The target is a cysteine-rich CPCC domain-containing protein from Streptomyces, possibly a single domain of it.

Target sequence: MENSTETACRICGYDDSDALFDEYGVPQYVICPCCGNESGLGDDSVSQVRELRGLWVATGAPWAEPGMRPDDWDVLRQLTAVPPQWR

Starting nanobody, numbered sequentially rather than by an antibody scheme: QVQLQESGGGLVQAGGSLRLSCAASGRTFSIVFIGWFRQAPGKEREFVATVRWSDGSTVYADFVKGRFTLSRDNAKNMVYLQMNSLKPEDTAVYYCGALVVALVGGRFLFDEYWGQGTQVTVSS

Co-folded model of the target and the binder:
Amino acid sequence: MENSTETACRICGYDDSDALFDEYGVPQYVICPCCGNESGLGDDSVSQVRELRGLWVATGAPWAEPGMRPDDWDVLRQLTAVPPQWR
Amino acid sequence: QVQLQESGGGLVQAGGSLRLSCAASGRTFSIVFIGWFRQAPGKEREFVATVRWSDGSTVYADFVKGRFTLSRDNAKNMVYLQMNSLKPEDTAVYYCGALVVALVGGRFLFDEYWGQGTQVTVSS
């Protein structure tokens, strides 16, 4: 069964239209500049995703690439972009 | 299991002030971030202000620009939004939201919680 292409990070919801999992669900091994998660590594179940999100939030939701963080960035606002199936 | 309860909403004339409160309750939780969002009829929920619990650092939406101040009371697990110089466009339901973590078996488990909302109406 085909899946849609996923561009939103399963952990933090960051989305720059880069494919993280293709239309067949194949991970593209792209590192999220926000939370630092690499698609395909430790993010293939809701349980794993929530664990990674918990660690990221617990440490203050730091950006892996701080230079890419918008000035008015907010973690609560960004988490609303996490796809429902991964929340 | 955390519950968030908003209070302090109401009707106020333009230029007036209101203070919103959010009480967090529950037996076992560690709040990491807590803040306020609002939703006007026919619009998407929008970010207002968030504070990081550990150090009190805050982020405000651009439209706030010094009119609102977010503060917290650690002892009571309370967060306050002082809203001054209110405008009719501030009319919305205001929601308190929190990101919490628990350390269970050496792992951080994440949860987010939202209150039921409190209505703020600003008349011209």
């Amino acid at each position: 069964m085909e899946n849609s292409t996923e561009t939103a990070c399963r952990i933090c919801g960051y989305d720059d239209s880069d494919a993280l999992f293709d239309e067949y669900g194949v991970p593209q091994y792209v590192i999220c500049p926000c939370c630092g998660n690499e698609s395909g590594l430790g993010d293939d179940s809701v349980s794993q995703v929530r664990e990674l999100r918990g660690l990221w939030v617990a440490t203050g939701a730091p950006w892996a690439e701080p230079g890419m963080r918008p000035d008015d960035w907010d973690v609560l606002r960004q988490l609303t972009a996490v796809p429902p199936q991964w929340r | 299991q955390v519950q968030l309860q908003e209070s302090g909403g109401g009707l106020v004339q333009a230029g007036g002030s209101l203070r919103l409160s959010c009480a967090a309750s529950g037996r076992t939780f560690s709040i990491v971030f807590i803040g306020w969002f609002r939703q006007a009829p026919g619009k998407e929920r929008e970010f207002v202000a968030t504070v990081r619990w550990s150090d009190g650092s805050t982020v405000y939406a651009d439209f706030v620009k010094g009119r609102f101040t977010l503060s917290r009371d650690n002892a009571k697990n309370m967060v306050y939004l002082q809203m001054n110089s209110l405008k009719p466009e501030d009319t919305a339901v205001y929601y308190c939201g929190a990101l919490v973590v628990a350390l269970v078996g050496g792992r951080f488990l994440f949860d987010e919680y939202w209150g039921q909302g409190t209505q703020v109406t600003v008349s011209s």

All structures and binding effects described here are inferred by computation, and none has been measured.

Problem: The nanobody mutation R52I would impair recognition of the target. True?

Solution: True; recognition is predicted to be much poorer than in the starting design, which is the current lead. R52, in CDR2, only grazes the target's T59 and G60, yet with isoleucine there the complex cannot be modelled reliably. Such light contacts do not explain so large a loss.

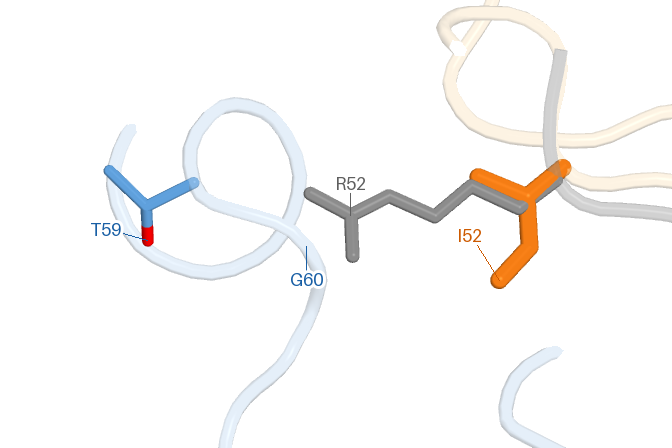
R52I overlaid on the earlier pose, with the old side chain gray, the new one orange and target residues T59 and G60 blue. Throughout, dashed lines are the polar contacts of just the one model drawn; the text goes by what most predictions agree on, which may be fewer bonds.

Problem: Relative to the current lead, would E112M be expected to raise or lower binding?

Solution: Lower it, most likely by a wide margin. E112, in CDR3, just brushes the target's L79. Methionine might seem a better neighbor for a leucine, but the variant has no dependable pose. The glutamate may contribute something that this contact does not reveal.

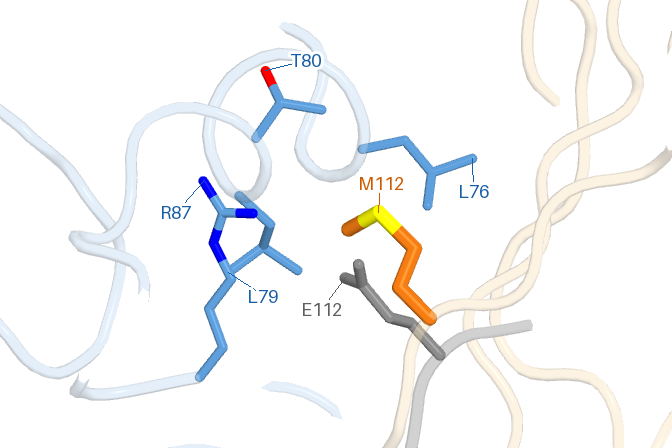
E112M with target residues L76, L79, T80 and R87.

Problem: Would the E112D variant be expected to bind less well than the current lead?

Solution: Yes, much weaker binding is predicted. Aspartate keeps the negative charge beside the target's L79 but is one carbon shorter, and the binding mode again becomes uncertain. Together with the methionine result, this suggests that the position needs both charge and reach.

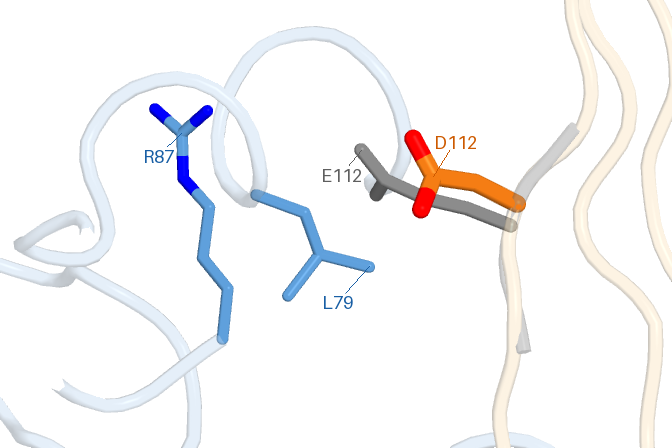
E112D with target residues L79 and R87.

Problem: F108M would weaken the nanobody's predicted hold on the target. True?

Solution: True, a weaker hold is predicted. F108, in CDR3, lies against G54, L55 and A58 of a target helix, and the methionine variant settles into no clear pose. Glycine and alanine leave a shallow surface that a flat ring probably covers better than a flexible chain does.

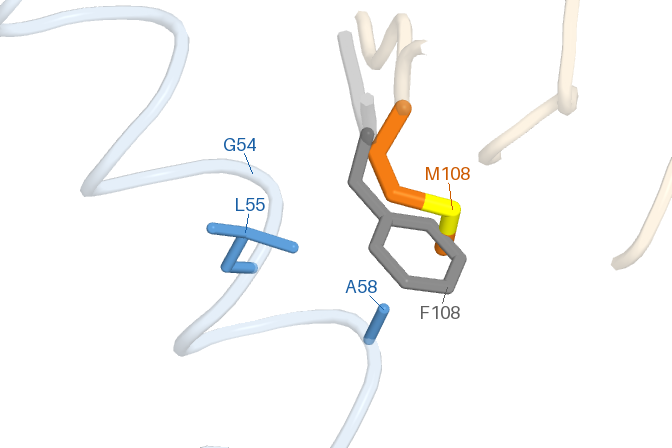
F108M with target residues G54, L55 and A58.

Problem: Would R107P be expected to strengthen or weaken binding?

Solution: Weaken it, most likely severely. R107, in CDR3, rests against the target's E51 and forms a salt bridge with it. Proline cannot make that charge pair and also restricts the loop's backbone. Either change could explain why the variant cannot be placed with confidence.

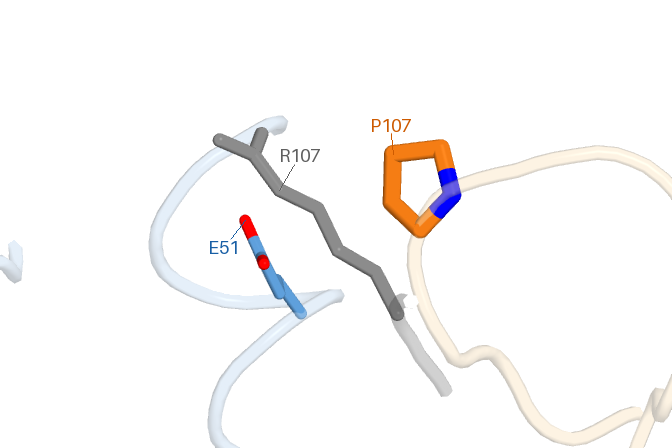
R107P with target residue E51.

Problem: Would one anticipate poorer predicted binding from the L99M variant than from the current lead?

Solution: Yes, far poorer binding is expected. L99, in CDR3, nestles among the target's V57, V75, L76 and L79. Methionine is also hydrophobic and similar in size, yet no reliable complex emerges, so this cluster may depend on leucine's branched shape.

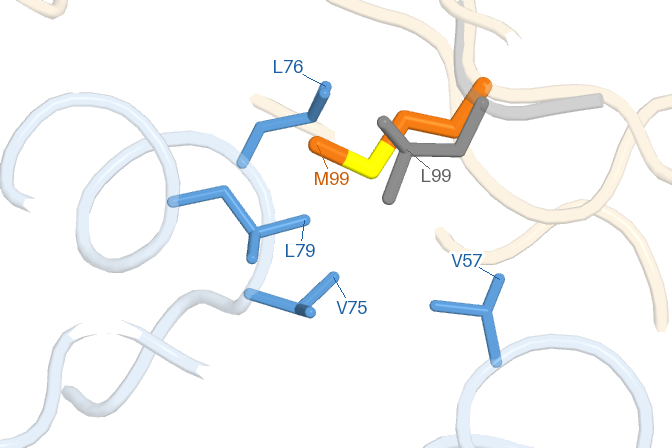
L99M with target residues V57, V75, L76 and L79.

Problem: V101W would impair recognition of the target. True?

Solution: True, and the predicted impairment is large. V101, in CDR3, sits against the target's V57 and A58, while the tryptophan variant has no well-defined position on the target. A small nonpolar side chain appears to fit here, and the double ring probably needs more room than there is.

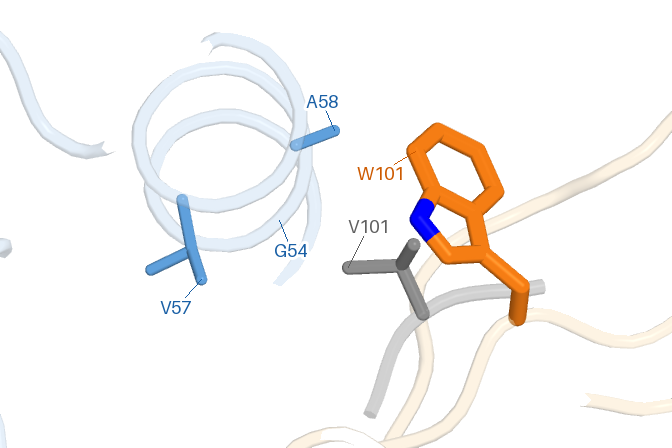
V101W with target residues G54, V57 and A58.

Problem: Relative to the current lead, would V32Y be expected to raise or lower binding?

Solution: Raise it, most likely by a great deal, and this variant becomes the current lead. In CDR1, V32 touches the target's V57, whereas Y32 lies against A58, where a broad ring plausibly covers more of the helix.

Other contacts shift too. The nanobody's F37 trades the target's R77 for T80, its V59 moves from D72 to D74, and its E112 gains a salt bridge with R87. The benefit may therefore come partly from a resettling of the whole interface.

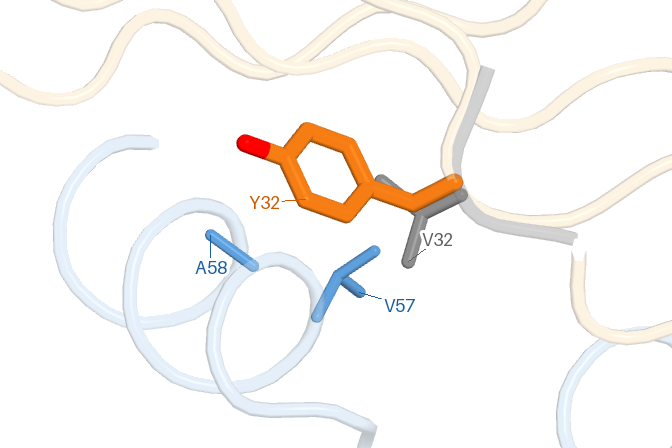
V32Y with target residues V57 and A58.

Problem: Is the V101T variant predicted to bind less well than the current lead?

Solution: Yes, much weaker binding is expected. V101 now meets the target's G54, V57 and A58. Threonine has nearly the same shape but replaces a methyl with a hydroxyl, and the pose becomes unreliable. The site seems to need nonpolar character as well as small size.

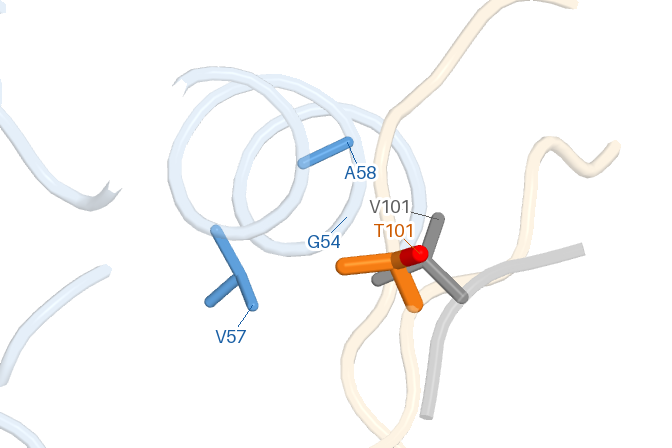
V101T overlaid on the earlier pose, with target residues G54, V57 and A58.

Problem: F108E would make the nanobody worse at recognizing the target. True?

Solution: True; it is predicted to be far worse. The ring that covers the target's G54, L55 and A58 gives way to a carboxylate, and no convincing complex results. A charge is probably costly on this nonpolar patch, where even the uncharged methionine falls short.

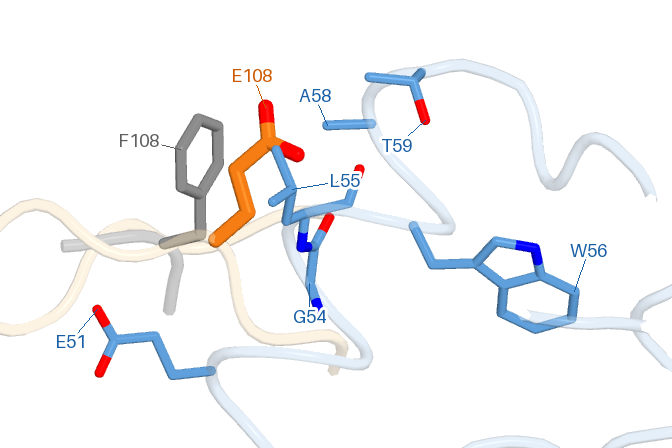
F108E overlaid on the earlier pose, with target residues including G54, L55 and A58.

Problem: Would F33L+R107K be expected to raise or lower binding?

Solution: Lower it, most likely sharply. F33, in CDR1, spans the target's V57, G60, A61 and V75, while R107 pairs with the target's E51. Leucine stays hydrophobic and lysine stays positive, but the variant's placement is uncertain. The smaller nonpolar surface, the altered charged group or both could be responsible, and this variant cannot separate them.

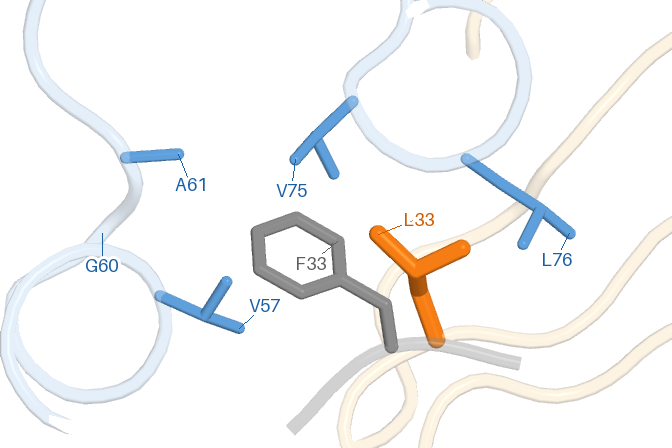
F33L with target residues V57, G60, A61, V75 and L76.

Problem: Would one anticipate the G106W variant to trail the current lead in predicted binding?

Solution: Yes, it is expected to trail far behind. G106, in CDR3, makes only glancing contact with the target's E51, and W106 finds no lasting partner. The nanobody's R52 gains a hydrogen bond to the backbone of the target's G60, so the contacts do not account for the drop. The loop may need glycine's conformational freedom.

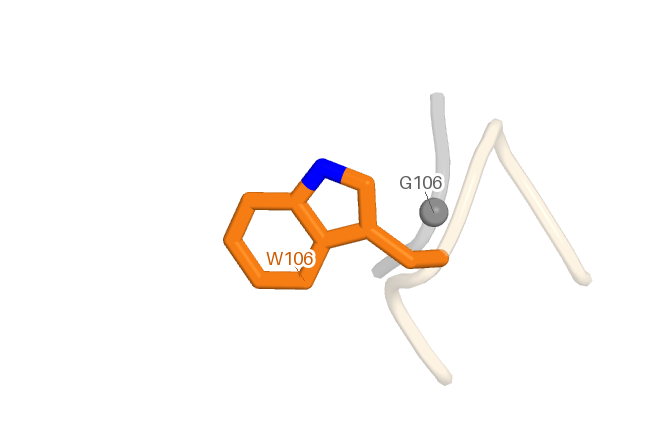
G106W, with no target residue close enough to be drawn.

Problem: G35F would impair recognition of the target. True?

Solution: True, a major impairment is predicted. G35, at the end of CDR1, is only just in contact with the target's L76. A phenyl ring might fill the space between them, but the variant yields no trustworthy pose. The ring may instead crowd L76 or neighboring nanobody side chains.

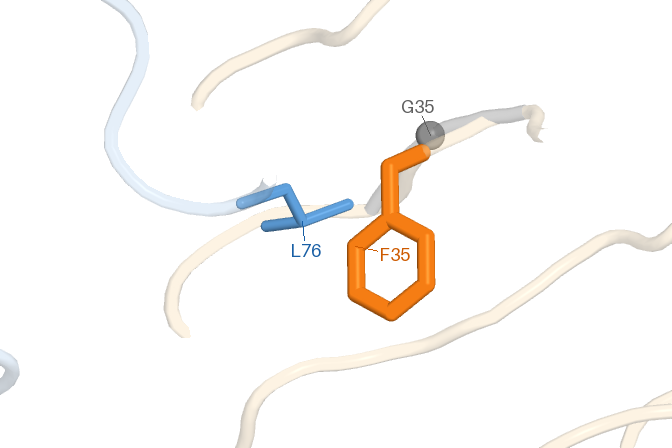
G35F overlaid on the earlier pose, with target residue L76.

Problem: Relative to the current lead, would F110L be expected to raise or lower binding?

Solution: Lower it, most likely by a lot. F110, in CDR3, touches the target's R50, R53, G54, V57 and L79, and makes a backbone hydrogen bond with R50. L110 keeps only the contacts with R53 and V57, which suggests that the full ring is needed to span this site.

Elsewhere, the nanobody's F37 and V59 slip back from T80 and D74 to their earlier target partners, R77 and D72. Its R52 gains a hydrogen bond to the backbone of the target's G60, apparently without making up for the losses.

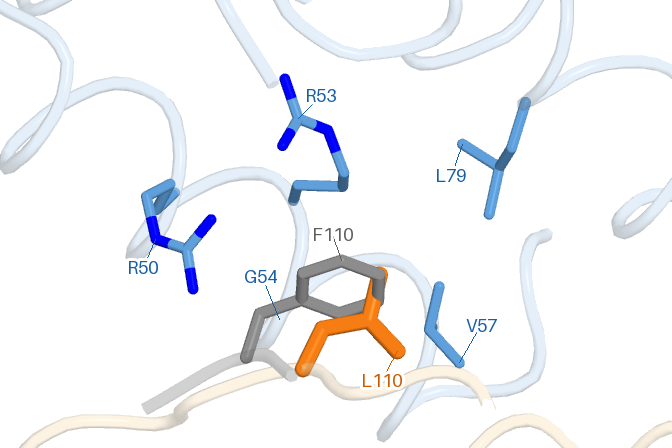
F110L with target residues R50, R53, G54, V57 and L79.

Problem: Would the V101R variant be expected to bind less well than the current lead?

Solution: Yes, far weaker binding is predicted. Arginine brings both bulk and charge to the spot where valine meets the target's G54, V57 and A58, and the binding mode is left unresolved. Like tryptophan and threonine, it points to a tight, nonpolar site.

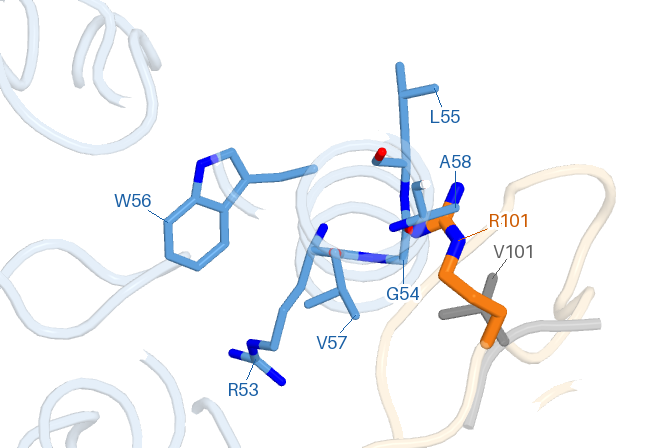
V101R overlaid on the earlier pose, with target residues including G54, V57 and A58.

Problem: F108K would compromise recognition of the target. True?

Solution: True; recognition is predicted to suffer badly. With lysine in place of the ring over the target's G54, L55 and A58, the complex cannot be modelled with any certainty. Both signs of charge fare very poorly here and methionine fares poorly too, consistent with a preference for a flat, hydrophobic side chain.

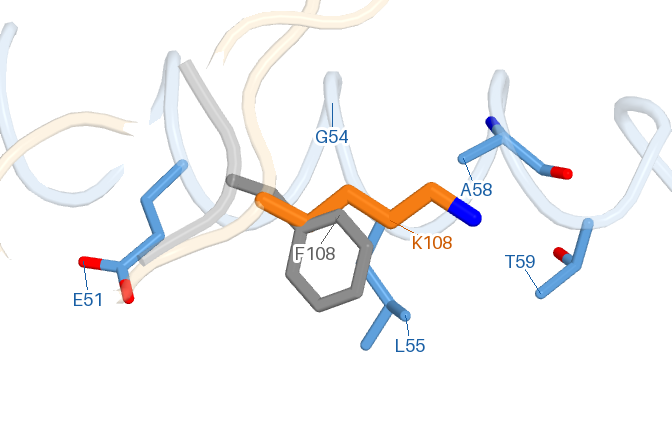
F108K overlaid on the earlier pose, with target residues including G54, L55 and A58.

Problem: Would V59T+G97L be expected to raise or lower binding relative to the current lead?

Solution: Raise it, most likely, and both mutations are carried forward as the current lead. In CDR2, the nanobody's T59 keeps valine's contact with the target's D74 while offering a more polar neighbor to that acid. In CDR3, G97 scarcely reaches the target's L76, whereas L97 sits against it, plausibly filling a hydrophobic gap. Neither mutation is tested alone, so the credit cannot be assigned.

Around them, the nanobody's Y32 adds contact with the target's V57, and its F47 with L76. Its T50 loses packing against D74, though their hydrogen bond remains, while its L99 lets go of V75 and its F110 of L79.

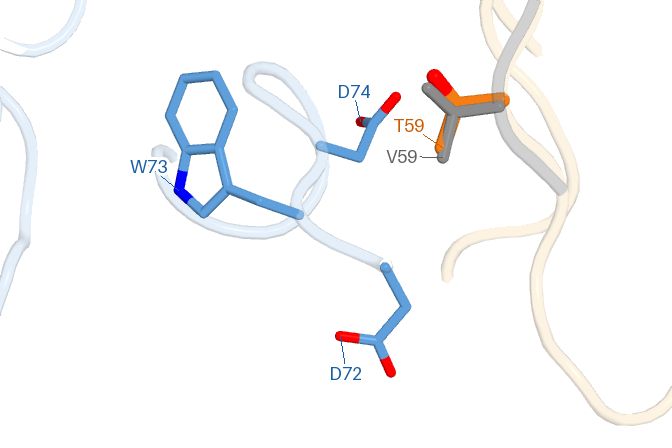
V59T with target residues D72, W73 and D74.

Problem: Is the D111Q variant predicted to bind less well than the current lead?

Solution: No, comparable binding is expected, and the current lead stays as it is. D111, in CDR3, forms a salt bridge with the target's R50, while the neutral Q111 has no stable contact. The backbone hydrogen bond from the nanobody's F110 to R50 also disappears. These links may add little overall, perhaps because water competes for the same polar groups.

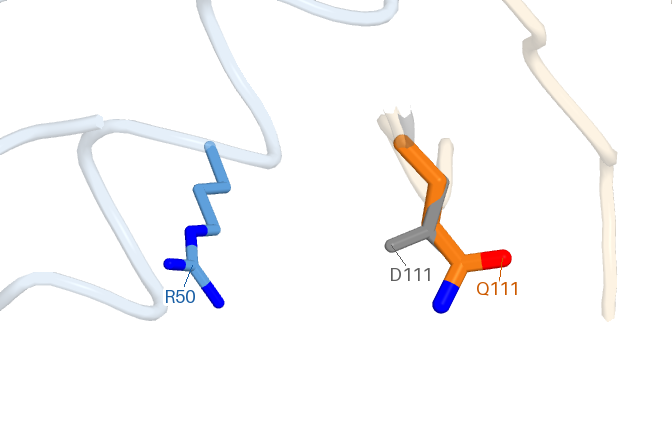
D111Q with target residue R50.

The best design overall is V32Y+V59T+G97L. It has a confidently modelled interface and is predicted to bind far better than the starting nanobody.

Final sequence: QVQLQESGGGLVQAGGSLRLSCAASGRTFSIYFIGWFRQAPGKEREFVATVRWSDGSTTYADFVKGRFTLSRDNAKNMVYLQMNSLKPEDTAVYYCLALVVALVGGRFLFDEYWGQGTQVTVSS

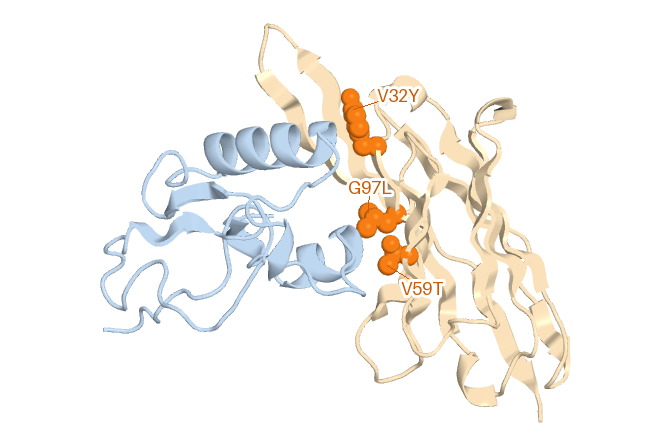
The whole final complex, with the target pale blue, the nanobody pale orange and the side chains that differ from the start as orange spheres.

The predictions favor a binder that closely covers two neighboring hydrophobic areas of the target. Over the helical face at G54, L55, V57 and A58, they favor aromatic rings at nanobody positions 32, 108 and 110, with a small nonpolar valine at 101. F33 extends that cover toward the target's G60, A61 and V75. Around the target's L76 and L79, they favor a branched leucine at 99, alongside L97 (introduced together with T59) and the framework rings F37 and F47.

Among the polar contacts, the predictions support keeping the nanobody's R107 opposite the target's E51 and its E112 within reach of R87. The nanobody's T50 and T59 meet the target's D74, though neither is tested separately. The salt bridge from D111 to the target's R50 appears dispensable.

The predictions disfavor charge at nanobody positions 101 and 108, bulk or a hydroxyl at 101, nonaromatic replacements at 108 and 110, and large rings in place of G35 or G106. They also argue for caution with mutations that look harmless, since L99M, E112D and the replacement of the lightly engaged R52 all bring large predicted losses.